Point mutations in a minibinder against a Neptunitalea chrysea DUF2147 protein

The starting design is a helical minibinder of 77 residues that has no reliably predicted position on its target, a DUF2147 domain-containing protein from Neptunitalea chrysea. All structures and binding outcomes here are computed, and none is measured experimentally.

Target sequence: MKLKYIVGVVIMMLSFKLSAQQTQPNMAQKLIGTWVSEDDTKLKLVIGNTTYSEYYDGELLETFGYMIGPQCGDETDFNAQFLKSTDASGQEFCYELYGADANGSGVLSMRYLGNGKIFVYNKQ

Starting binder sequence: SESREEILREAREELREYYEEYRDEMSEDEREMVERLLEADAEELIELKNIVLDKMHDSSIYYVIYRIVRRYVLKLQ

Predicted structure:
Amino acid sequence: MKLKYIVGVVIMMLSFKLSAQQTQPNMAQKLIGTWVSEDDTKLKLVIGNTTYSEYYDGELLETFGYMIGPQCGDETDFNAQFLKSTDASGQEFCYELYGADANGSGVLSMRYLGNGKIFVYNKQ
Amino acid sequence: SESREEILREAREELREYYEEYRDEMSEDEREMVERLLEADAEELIELKNIVLDKMHDSSIYYVIYRIVRRYVLKLQ
């Protein structure tokens, strides 16, 4: 099995047919950490390798599975990076990632595709 | 095995607890939404879930409201 060495992509579980993946390993690694909402410091994301947890005022709200790829919902764009968030019931939430700690900024910026609102978090 | 009435009671209890703790931080619109949710029957709660979903990213208050409502709507279905 040569998937680890030849393809070089973390999300090969779905067996994508593309010869090159749009997922950036640097983005996925930079997402990992604790992020505080710029709009309300009570809202935090704790992002791990395959899941993230949302906290409000120190209490866990929910844990989501997530993946990064060129597709979410009805959108496919190989020039974009989408964060596909999935809750325990299987409902998906789609975000377009604009950046995660770009140039050491400590800023996570993404747009919710459902209403177009941009969310900004600062790394804790 | 949880009855629909019990699910609604639990939803109202959690929403009321959140409302009582954070009402002073809520906008008038957010307070009206919680009060509407507290009076909803099962079918109204299911319909209001979609309205709150459309607002869930407007504020952290709506975000929390959506998370609470969604949890109980999943139990109703």

Each trial mutates the binder and compares the variant with the best design so far, initially the starting design.

Trial 1 is D58Y, in helix 3, where the aspartate has no assignable partner. In simulations of the complex, the variant binds about as favorably as the starting design. Its placement remains uncertain, and the tyrosine is not kept.

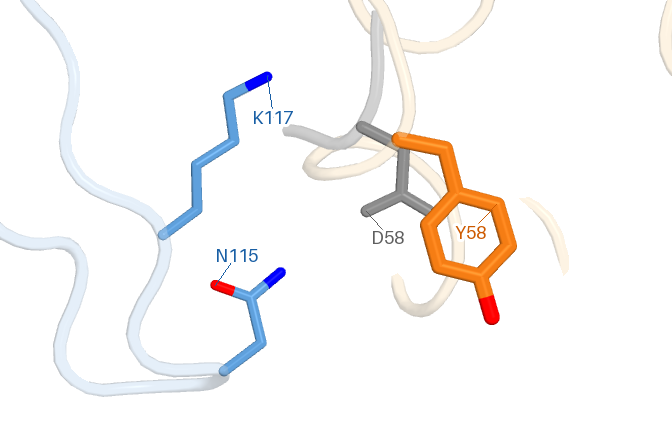
D58Y near target N115 and K117, with the old side chain gray, the new one orange and target residues blue. Here and below, any dashes link polar atoms that lie close in one sampled model; the discussion ignores those that don't recur across predictions.

Trial 2, R67D, reverses a charge in helix 4, again with no known contact. With aspartate in place, the binder is predicted to underperform the starting design. Neither model is settled enough to show why.

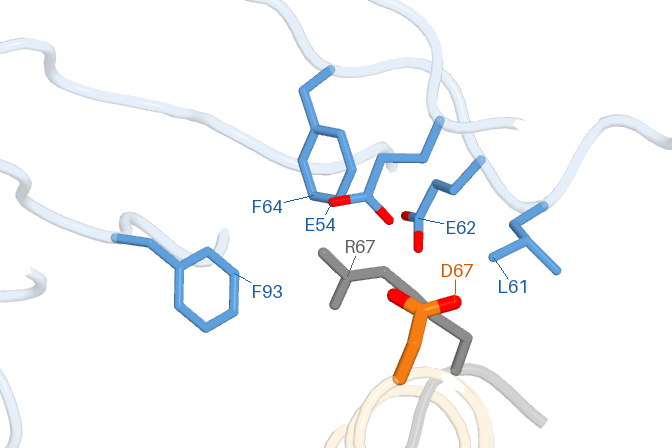
R67D with target E54, L61, E62, F64 and F93.

Trial 3, S59E, puts an acid in the loop between helices 3 and 4, where the serine has no established contact. The variant performs worse in the prediction. Its docking stays unresolved, leaving the loss unexplained.

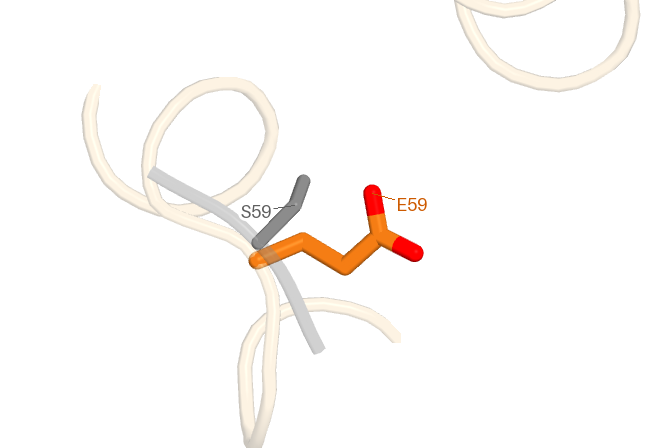
S59E in superposed designs, with no target residue close enough to draw.

Trial 4, E25A, shortens a helix 1 glutamate whose partners are likewise undefined. In this binder, the mutation reduces predicted binding. No dependable pose emerges to suggest a cause.

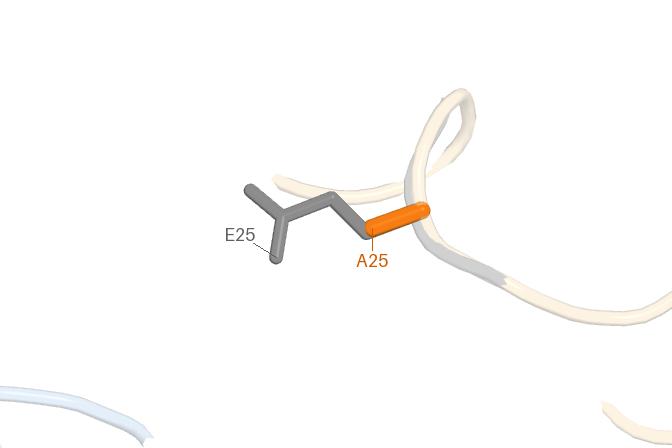
E25A in superposed designs, with no target residue within drawing range.

Trial 5 is M56Y, at a helix 3 methionine with no defined contacts. In a word, the predicted effect is neutral. The tyrosine does lie against target Y112 and F119, but this aromatic packing brings no clear advantage, and methionine stays.

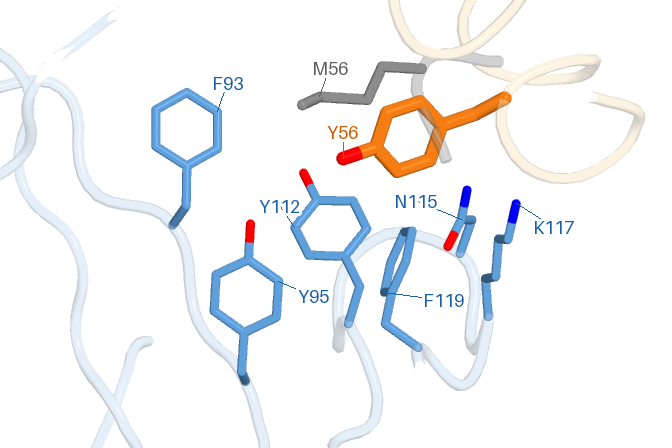
M56Y among target F93, Y95, Y112, N115, K117 and F119.

Trial 6, L53M, replaces a helix 3 leucine, also without a known partner, with a more flexible hydrophobic residue. The simulated variant binds about as well as the starting design. It still lacks a clear position on the target and is set aside.

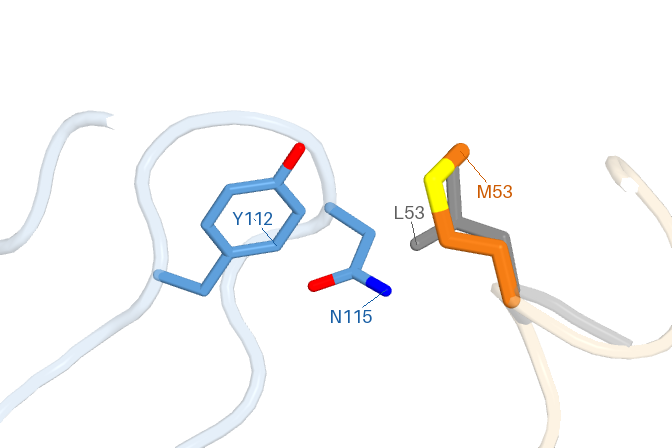
L53M in superposed designs, near target Y112 and N115.

Trial 7 is H57R, at a helix 3 histidine with no assignable contact. With arginine in place, the binder is predicted to outbind the starting design. R57 rests against target N115 and hydrogen bonds to its backbone, while its own backbone bonds to target K117. The longer side chain, a good hydrogen bond donor, probably helps fix the binder against this loop. The H57R variant becomes the best design so far.

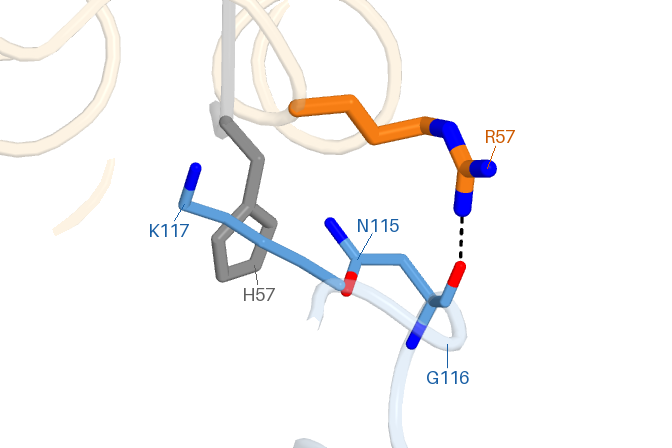
H57R in superposed designs, beside target N115, G116 and K117.

Trial 8, R71I, replaces a helix 4 arginine that forms a salt bridge with target E62. The variant is computed to perform far worse than the best design so far. The binder no longer docks convincingly, which suggests that this charge pair, impossible for isoleucine, helps locate the helix.

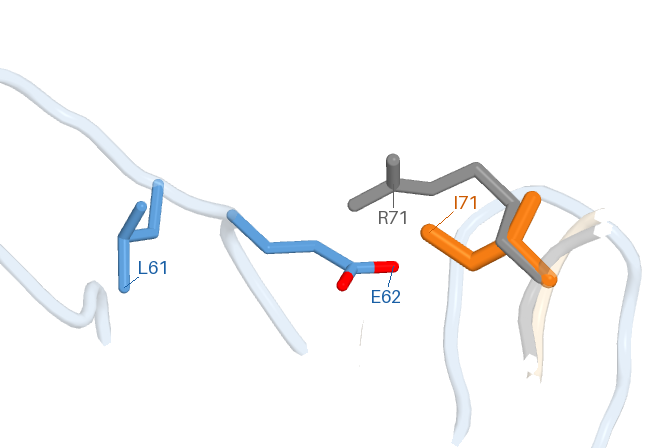
R71I in superposed designs, beside target L61 and E62.

Trial 9 is R67A. In the best design so far, R67 forms salt bridges with target E54 and E62 and lies against F64. Alanine sharply reduces predicted binding. The pose becomes uncertain, plausibly because a methyl group supplies neither the charge nor the reach this acidic patch needs.

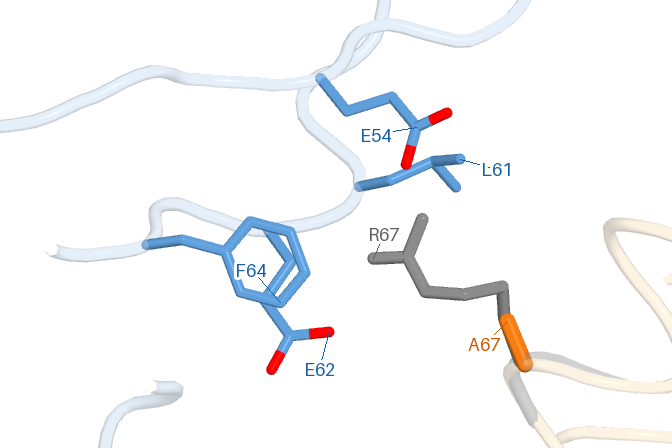
R67A in superposed designs, with target E54, L61, E62 and F64.

Trial 10, E25L, changes the helix 1 glutamate that now pairs with target K42. The modelled result is essentially neutral. Leucine only grazes K42, and binder M56 loses its packing against target K117. The salt bridge seems dispensable here, although alanine fared worse in the starting design for reasons the contacts do not reveal. E25 is retained.

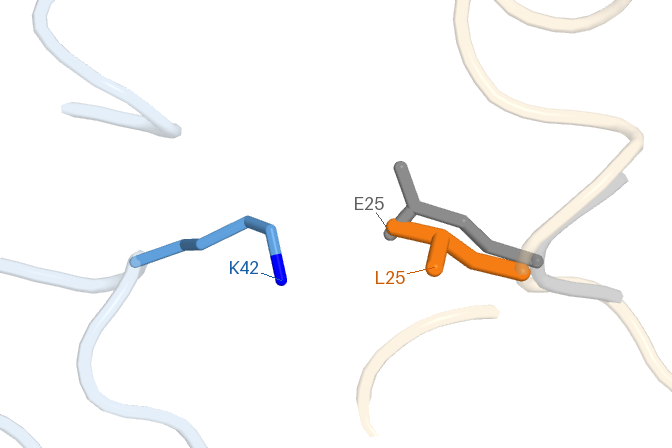
E25L beside target K42.

Trial 11, R67H, puts histidine in place of the arginine that engages target E54, E62 and F64. In simulations, this variant binds far less favorably than the best design so far. No reliable pose remains. Histidine is shorter and mostly uncharged at neutral pH, so it likely cannot span the glutamates.

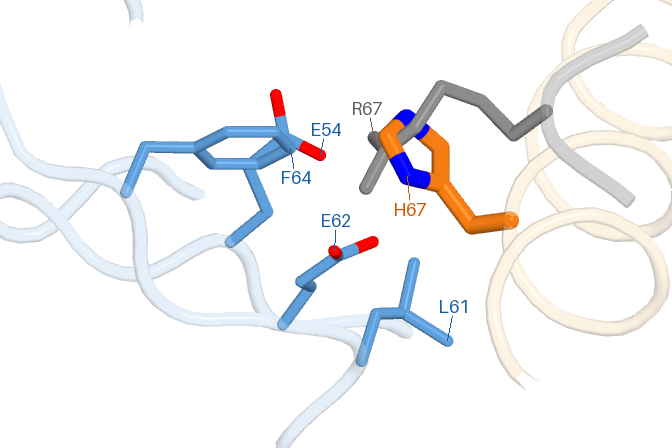
R67H with target E54, L61, E62 and F64.

Trial 12, Y22W, enlarges a helix 1 tyrosine that packs against target Y56 and D57 and hydrogen bonds to D57. With tryptophan, the binder is expected to fall far short of the best design so far. Its placement becomes unclear, perhaps because the bulkier ring fits poorly and lacks the hydroxyl.

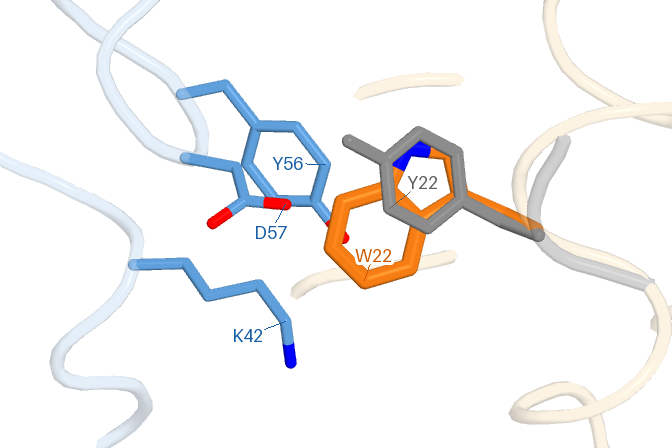
Y22W in superposed designs, with target K42, Y56 and D57.

Trial 13, E21K, reverses the charge of a helix 1 glutamate lying close to target E59. Against the target, the variant performs far better in the prediction. K21 forms a salt bridge with E59, and turning repulsion into attraction is the likely cause. Elsewhere, binder Y66 and R70 gain hydrogen bonds to target Y112, while M56 loses its contact with target K117. E21K/H57R becomes the best design so far.

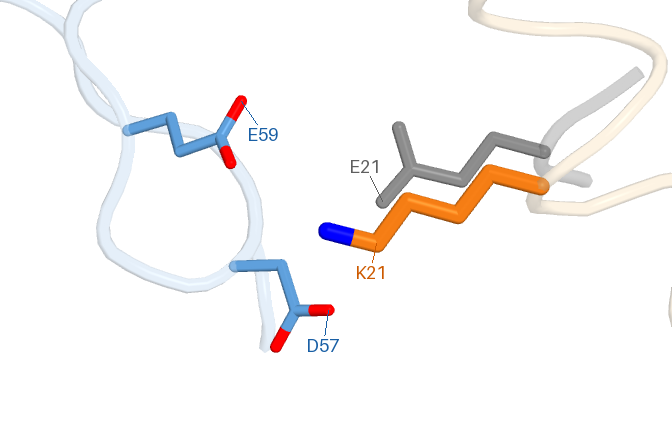
E21K near target D57 and E59.

Trial 14 is Y22H. The tyrosine now packs against target K42, Y56 and D57 and still hydrogen bonds to D57. Histidine greatly reduces computed binding. It keeps the packing with Y56 and D57 but loses the K42 contact and the hydrogen bond, and binder Y18 no longer bonds to target Y56. Since both a smaller and a larger ring fare badly, tyrosine's length and hydroxyl seem to matter.

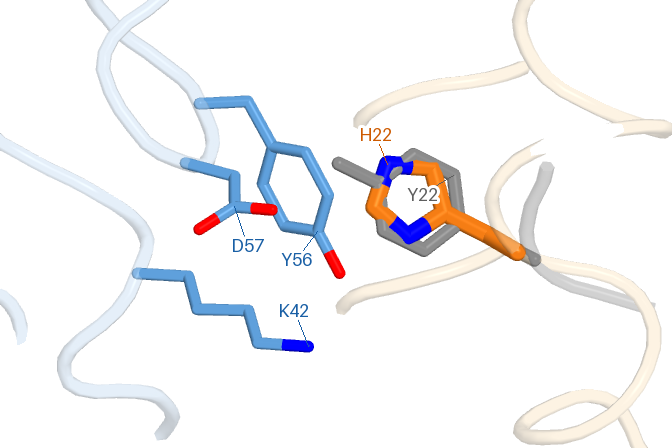
Y22H with target K42, Y56 and D57.

Trial 15, I61K, changes a helix 4 isoleucine that only brushes target Y56. Put briefly, the predicted outcome is much worse. Lysine makes only glancing contact with target D40 and Y56, and binder Y18 loses its hydrogen bond to Y56. The isoleucine may support the binder's own packing, though the contacts do not establish this.

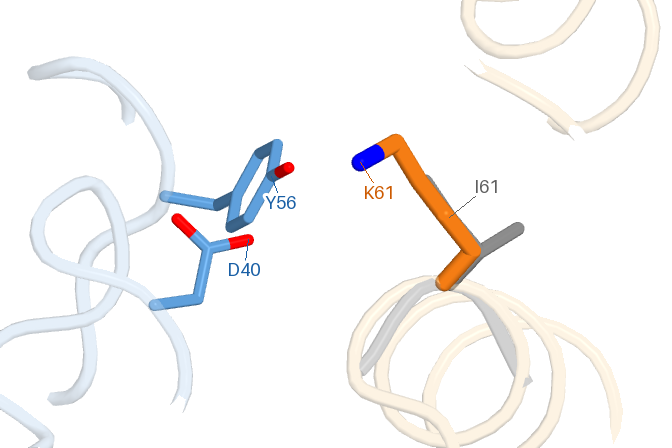
I61K near target D40 and Y56.

Trial 16, Y66V, replaces a helix 4 tyrosine that hydrogen bonds to target Y112. In the simulated complex, the variant binds far less favorably than the best design so far, and its position is no longer well defined. Valine cannot make that bond and is less suited to a helix, and either could contribute.

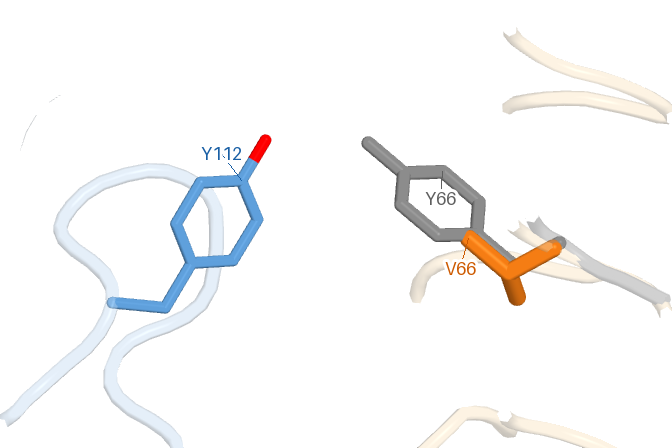
Y66V in superposed designs, beside target Y112.

Trial 17, Y18I, changes a helix 1 tyrosine that both packs against and hydrogen bonds to target Y56. With isoleucine, the binder is predicted to trail the best design so far by a wide margin. I18 makes no persistent target contact, and binder Y22 loses its packing on target K42. New packing between binder V64 and target L61 apparently cannot make up for the missing ring and hydroxyl.

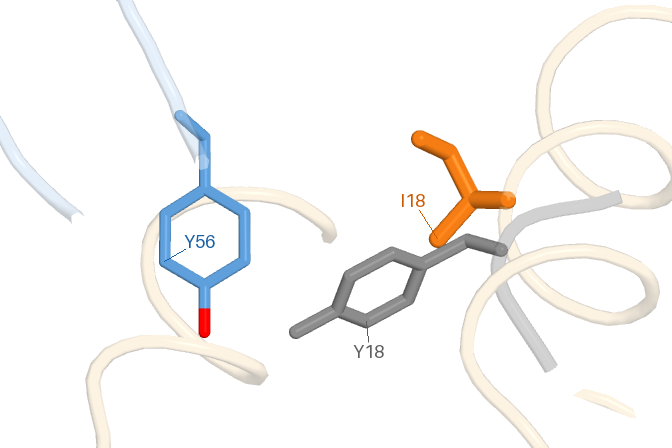
Y18I beside target Y56.

Trial 18, R67E, reverses the charge of the arginine that pairs with target E54 and E62 and rests on F64. The variant performs far worse in the model. It has no trustworthy pose, probably because the new acid faces other acids. Aspartate, alanine, histidine and glutamate all lose here, consistent with a need for a long, positive side chain.

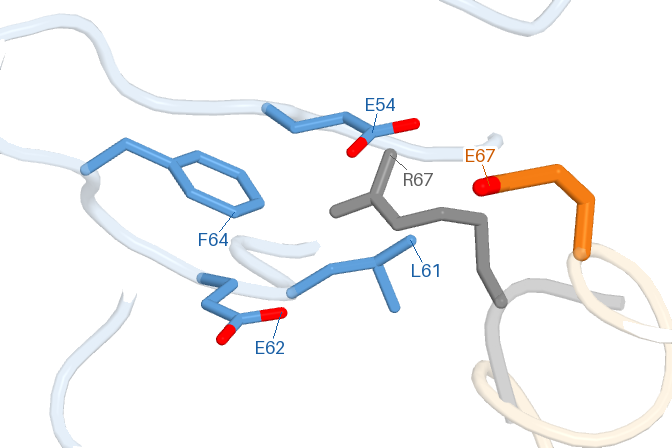
R67E with target E54, L61, E62 and F64.

Trial 19, R70Y, replaces a helix 4 arginine that packs against target F93 and hydrogen bonds to Y112. The mutation strongly reduces predicted binding. Tyrosine keeps the F93 packing and bonds to target E62 and D87 instead, but binder Y66 loses its bond to target Y112, and M56 its packing on target F119. The new bonds seem not to repay the weakened hold around Y112.

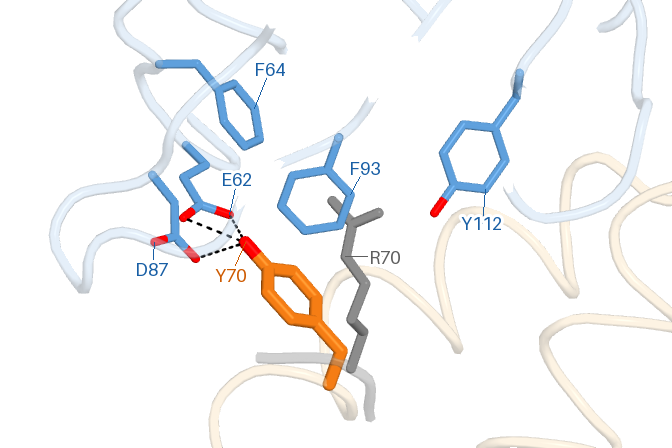
R70Y with target E62, F64, D87, F93 and Y112.

The best design overall is E21K/H57R, which has a confidently modelled interface and is predicted to bind far better than the starting design.

Final binder sequence: SESREEILREAREELREYYEKYRDEMSEDEREMVERLLEADAEELIELKNIVLDKMRDSSIYYVIYRIVRRYVLKLQ

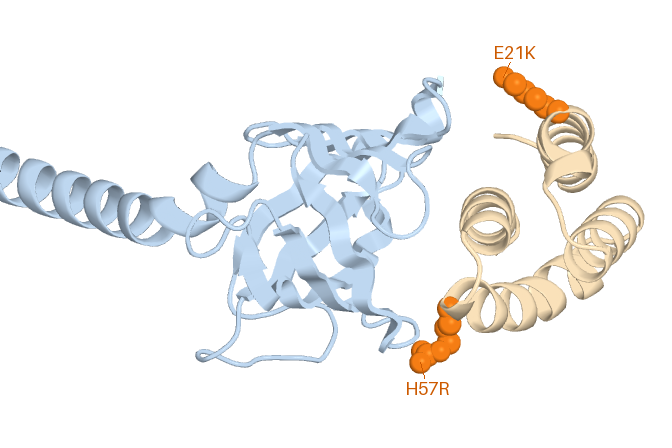
The final complex, with the target pale blue, the binder pale orange and the side chains of K21 and R57 as orange spheres.

The predictions favor a binder that meets this target's acidic strands with long, positive side chains: R67 at target E54 and E62, R71 at E62, and K21 at E59. They also favor arginine at binder position 57, against the N115 loop, and at 70, against F93 and Y112. Tyrosine is preferred at binder positions 18, 22 and 66, where it hydrogen bonds to target Y56, D57 and Y112, respectively, and isoleucine is preferred over lysine at 61.

Binder S60, Y63, V64 and L74 also line the interface but are untested. Positions 25, 53, 56 and 58 each accept a substitution without predicted gain, the latter three tested only in the starting design. The predictions argue against acids facing the target's glutamates, against replacing the helix 4 arginines with uncharged residues, and against exchanging the tested tyrosines for other rings or branched aliphatic side chains.